The starting design was an antibody Fv set against a largely helical face of a bacterial polymerase nucleotidyl transferase domain-containing protein.

Target sequence: MLYDVLQEKRDLILKIADDHGIYNVRVFGSVARHEDGPTSDLDLLVEFEKDRSLFDLVRFKQEIEDILGIKVDVVTENAIHWGMKEDVVNGAIQL

Starting design: VH: EVQLVQSGAEVKKPGESLKISCKGSGYSFEFSNTGWVRQMPGKGLEWMGIIIPVLDEARYSPSFQGQVTISADKSITTAYLQWSSLKASDTAMYYCARREYDGGYRERELWGQGTLVTVSS VL: DIVMTQTPLSSPVTLGQPASISCRSSQSMNNLDSLLQLSWLQQRPGQPPRLLIYEVSTRASGVPDRFSGSGAGTDFTLKISRVEAEDVGVYYCMQRDRGQLTFGGGTKVEIK

Every structure and binding effect here was computed, not measured. Binder residues are marked HC (heavy chain) or LC (light chain), and unmarked residues belong to the target. Numbering runs sequentially along each chain.

The HC loops covered the target's hydrophobic Leu12 and Ile67, while the first LC loop lay across Leu54, Phe55 and Val58. Salt bridges reached Arg59, Lys61 and Asp66. Each step made one or two swaps in the best design so far, called the template.

## Step 1: HC I52A + Y101H

HC Ile52 rested against Ile67, and HC Tyr101 against Glu63. Together, I52A + Y101H probably impaired binding. The variant could not be placed reliably on the target. Alanine may have given up useful hydrophobic contact, but the effects of the two swaps could not be separated.

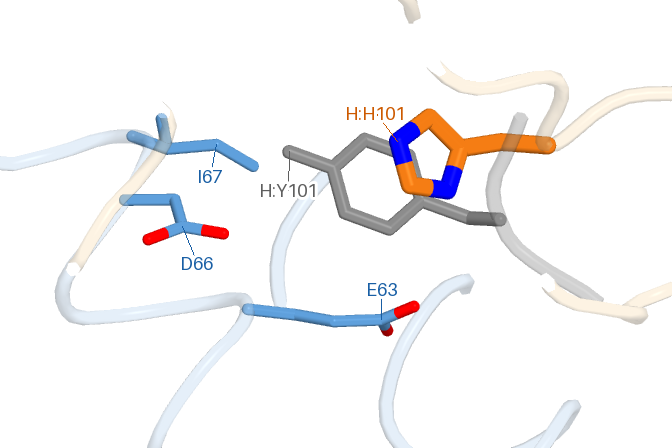
HC Y101H, overlaid on the template's pose, with the old side chain gray, the new one orange, and target Glu63, Asp66 and Ile67 blue. Each close-up shows one of several predicted models, with close polar atoms joined by dashes; the text counts only contacts that most of the models share.

## Step 2: HC Y101L

This swap changed only HC Tyr101, replacing the ring beside Glu63 with leucine. Predicted binding after Y101L was about the same, and the template stayed. Leucine found no lasting contact, which suggested that the ring contributed little.

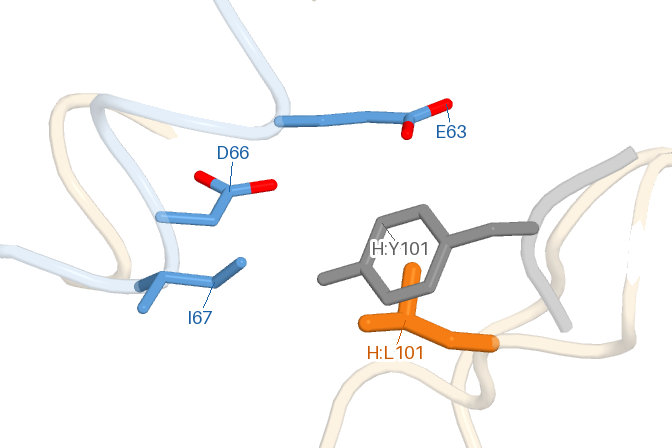
HC Y101L near target Glu63, Asp66 and Ile67.

## Step 3: HC R59V

HC Arg59, in CDR-H2, donated a hydrogen bond to the backbone of Leu68. Modelled binding under R59V was impaired. No trustworthy pose emerged, but valine's short, nonpolar side chain cannot make that bond, a plausible reason for the loss.

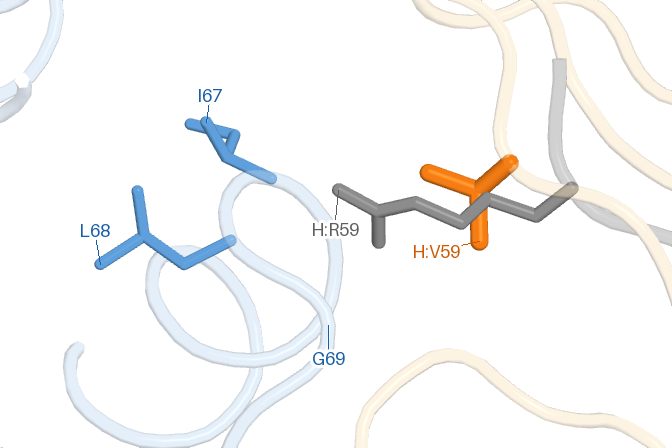
HC R59V beside target Ile67, Leu68 and Gly69.

## Step 4: LC R98N

LC Arg98, in CDR-L3, lay along Glu65 and Ile70. When it became asparagine, predicted binding suffered. The variant's position was too uncertain to read contacts from, though asparagine may simply have been too short to cover the same surface.

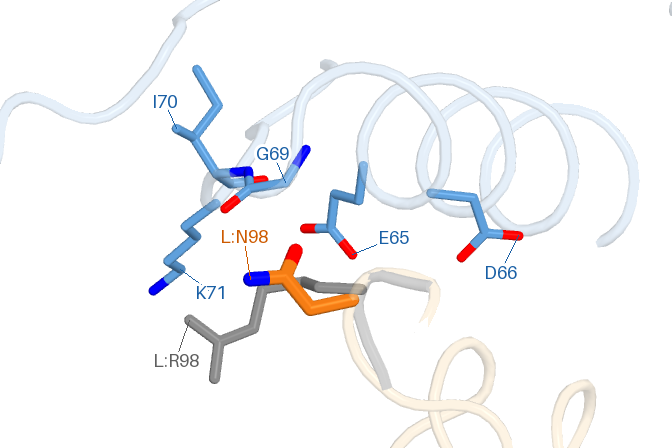
LC R98N, overlaid on the template's pose, with target Glu65, Asp66, Gly69, Ile70 and Lys71.

## Step 5: LC R98Y

The same arginine, against Glu65 and Ile70, next became tyrosine. The R98Y variant was predicted to bind about as well as the template, which was retained. Tyrosine kept both contacts and reached Lys71, while HC Ile52 picked up Leu68. Taken with the asparagine result, this suggested that size mattered more here than charge.

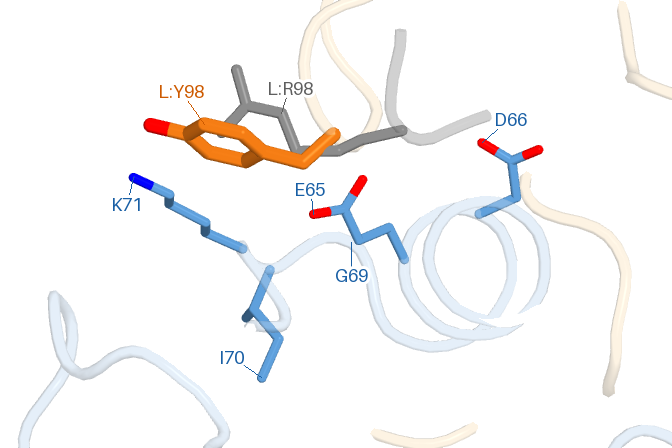
LC R98Y among target Glu65, Asp66, Gly69, Ile70 and Lys71.

## Step 6: HC F31R

HC Phe31, in CDR-H1, made a hydrophobic contact with Leu12. With F31R in place, computed binding was stronger, and this variant became the template.

Arginine still touched Leu12, added Ile16, and formed salt bridges with Asp19 and Glu63. Its hydrocarbon stem probably stood in for the ring while its charged tip reached the acids, outweighing any repulsion from nearby Lys15. Elsewhere, HC Ile52 met Leu68, and HC Lys74 came near the similarly charged Lys9.

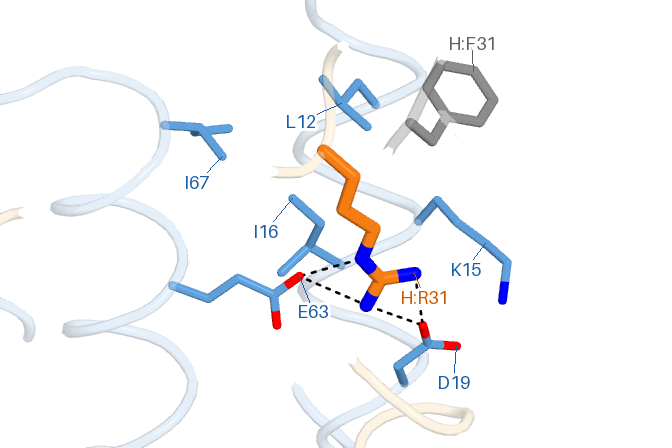
HC F31R with target Leu12, Lys15, Ile16, Asp19, Glu63 and Ile67.

## Step 7: HC R31K + R99E

HC Arg31 bridged Asp19 and Glu63, and HC Arg99 paired with Asp66. R31K + R99E was predicted to impair binding severely, and gave no dependable pose. Glutamate may have repelled Asp66, and lysine may have spanned two acids less well than arginine, but neither swap was tested alone.

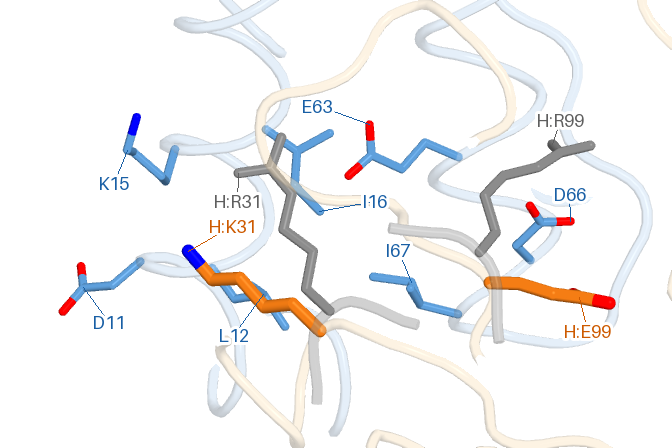
HC R31K + R99E, overlaid on the template's pose, with target Asp11, Leu12, Lys15, Ile16, Glu63, Asp66 and Ile67.

## Step 8: HC V54E

In the template, HC Val54 nestled against Lys9 and Leu68. Modelled binding after V54E was far weaker. Glutamate touched Leu12 instead, HC Glu30 lost its salt bridge to Lys9, and HC Arg31 lost Ile16. A charge in this largely hydrophobic spot probably unsettled the neighbouring contacts.

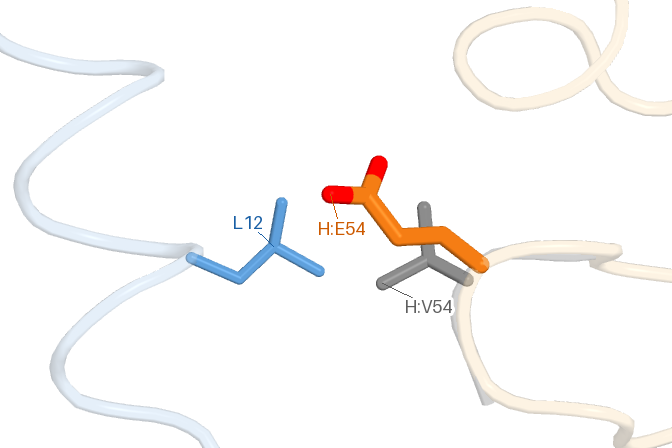
HC V54E near target Leu12, with the template overlaid on the variant's pose.

## Step 9: HC E30D + Y101R

HC Glu30 paired with Lys9, while HC Tyr101 touched Glu63 and hydrogen-bonded to Asp66. Predicted binding under E30D + Y101R was roughly preserved, and neither swap was kept. The shorter aspartate still reached Lys9. Arginine stayed against Glu63 but lacked the Asp66 bond and sat near the target's Arg59, which may have offset any attraction to the acids.

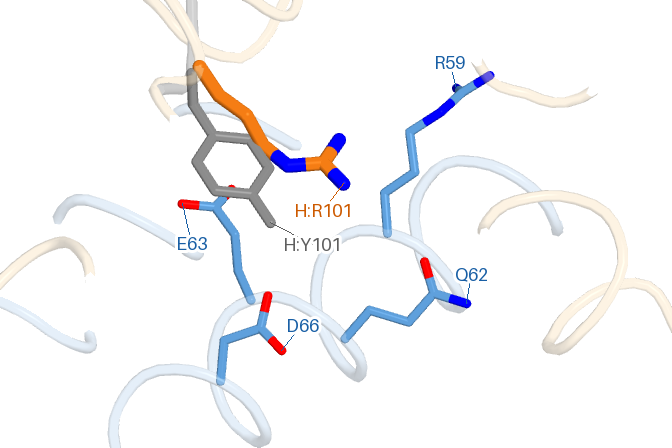
HC Y101R with target Arg59, Gln62, Glu63 and Asp66.

## Step 10: HC Y105M

HC Tyr105 leaned on Arg52 and hydrogen-bonded to it. When methionine took its place, computed binding was essentially unaffected, and the template stood. Methionine made no persistent contact, so the link to Arg52 appeared dispensable.

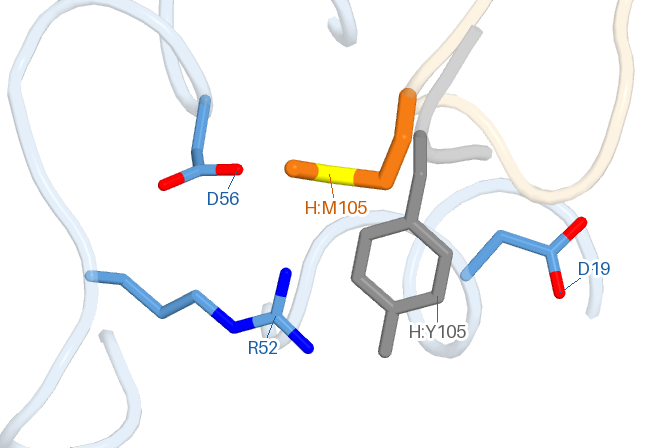
HC Y105M with target Asp19, Arg52 and Asp56.

## Step 11: LC Q37Y

LC Gln37, in CDR-L1, sat against Gln62. The Q37Y variant was expected to bind less avidly than the template.

Tyrosine kept that contact and added hydrogen bonds to Lys61 and Glu65, and LC Leu35 and LC Leu36 gained contacts too. However, LC Asp33 lost its packing and salt bridge with Lys61, along with a backbone hydrogen bond to Gln62. Making room for the ring may have cost the loop more than it gained.

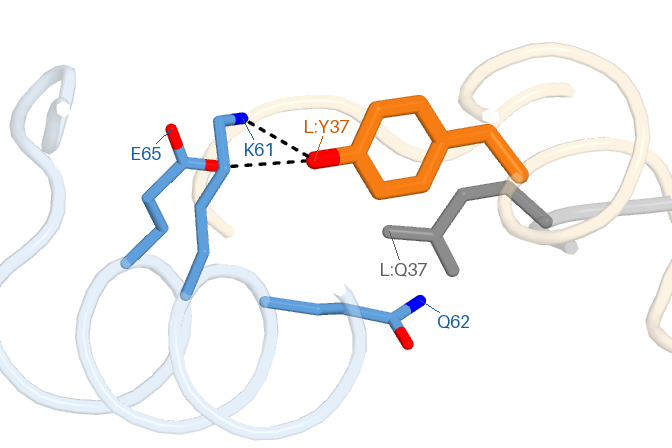
LC Q37Y beside target Lys61, Gln62 and Glu65.

## Step 12: HC R99S

HC Arg99, in CDR-H3, formed a salt bridge with Asp66. With R99S in place, predicted binding was weaker than the template's. Serine had no stable hold on the target, HC Val54 slipped off Lys9, and LC Asp33 lost its packing against Lys61. The missing charge pair was the likeliest cause.

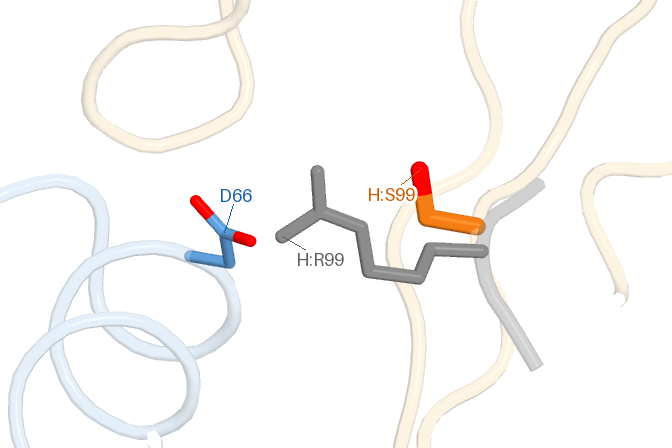
HC R99S near target Asp66.

## Step 13: HC R31T

HC Arg31 lay over Leu12 and Ile16 and paired with Asp19 and Glu63. By prediction, R31T impaired binding. Threonine kept only Leu12, as the original phenylalanine had, supporting the idea that this position benefited from arginine's reach and charge.

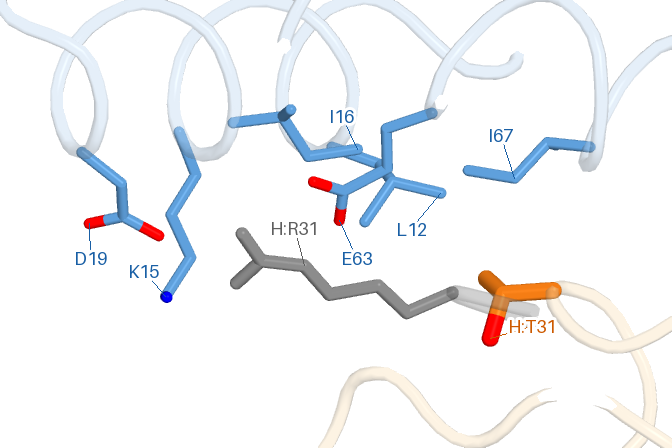
HC R31T with target Leu12, Lys15, Ile16, Asp19, Glu63 and Ile67.

## Step 14: LC Q37R

LC Gln37, still against Gln62, was now swapped for arginine. Predicted binding after Q37R was stronger, and the swap joined HC F31R in the template.

Arginine held on to Gln62 and formed a salt bridge with Glu65, despite the positive Lys61 nearby. Unlike tyrosine, it left the contacts of LC Asp33 intact, perhaps because a flexible chain fitted where a rigid ring did not.

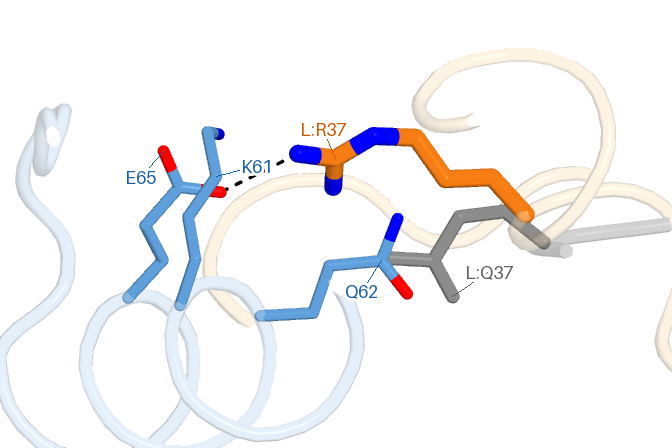
LC Q37R beside target Lys61, Gln62 and Glu65.

## Step 15: HC V54I + LC R96Y

HC Val54 touched Lys9 and Leu68, while LC Arg96 only grazed Asp66. Modelled binding under the two swaps was impaired. Isoleucine added Ile67, tyrosine settled against Asp66, and a backbone hydrogen bond to Asp66 moved from LC Gly99 to LC Arg98. These contacts did not explain the decline or single out either swap.

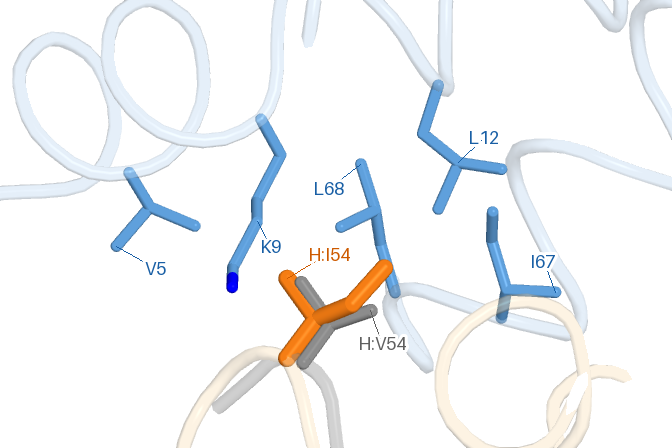
HC V54I among target Val5, Lys9, Leu12, Ile67 and Leu68.

## Step 16: HC S28D + P53Y

Neither HC Ser28 nor HC Pro53 touched the target consistently. With S28D + P53Y, predicted binding improved, and both swaps were kept. The new side chains made no regular contact either, but HC Asn33 gained a hydrogen bond to the backbone of Ile67. An indirect change in loop shape was a possible cause, though neither swap could be credited alone.

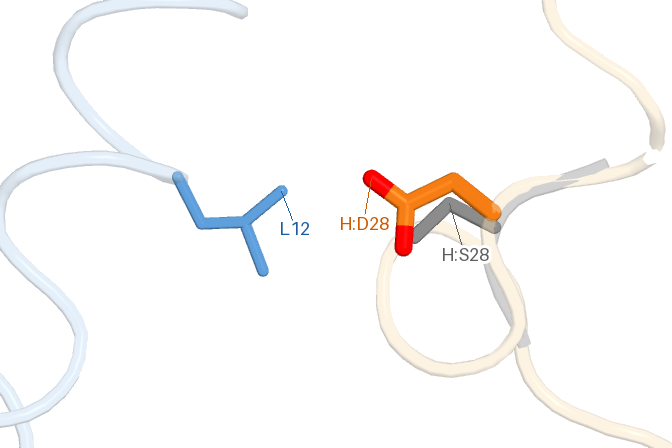
HC S28D with target Leu12.

## What the target wants

The best design carried HC S28D + F31R + P53Y and LC Q37R, and was predicted to bind far better than the start.

Final design: VH: EVQLVQSGAEVKKPGESLKISCKGSGYDFERSNTGWVRQMPGKGLEWMGIIIYVLDEARYSPSFQGQVTISADKSITTAYLQWSSLKASDTAMYYCARREYDGGYRERELWGQGTLVTVSS VL: DIVMTQTPLSSPVTLGQPASISCRSSQSMNNLDSLLRLSWLQQRPGQPPRLLIYEVSTRASGVPDRFSGSGAGTDFTLKISRVEAEDVGVYYCMQRDRGQLTFGGGTKVEIK

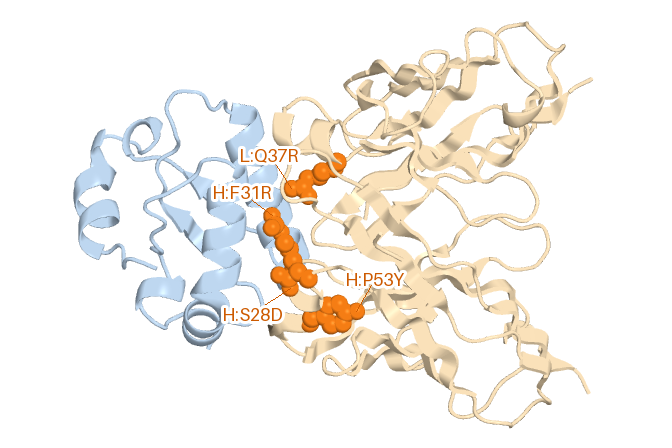
The final complex, with the target pale blue, the binder pale orange, and side chains that differ from the start as orange spheres.

The predictions favored long, positive side chains reaching the target's acids: arginine at HC 31 for Asp19 and Glu63, and at LC 37 for Glu65. They also favored keeping HC Arg99, although its Asp66 salt bridge was absent from the final model, and HC Arg59, which bonded to the backbone around Leu68 and Gly69.

Around those charges, they favored valine at HC 54 and a large side chain, arginine or tyrosine, at LC 98. The HC Asp28 and HC Tyr53 pair seemed to help indirectly, while HC 101 and HC 105 tolerated some change. LC Leu32 and LC Leu36 covered Phe55 and Val58 but were never varied.

The predictions argued against an acid at HC 54, short side chains at HC 31, HC 59, HC 99 or LC 98, and tyrosine at LC 37, where new contacts came at the expense of existing ones.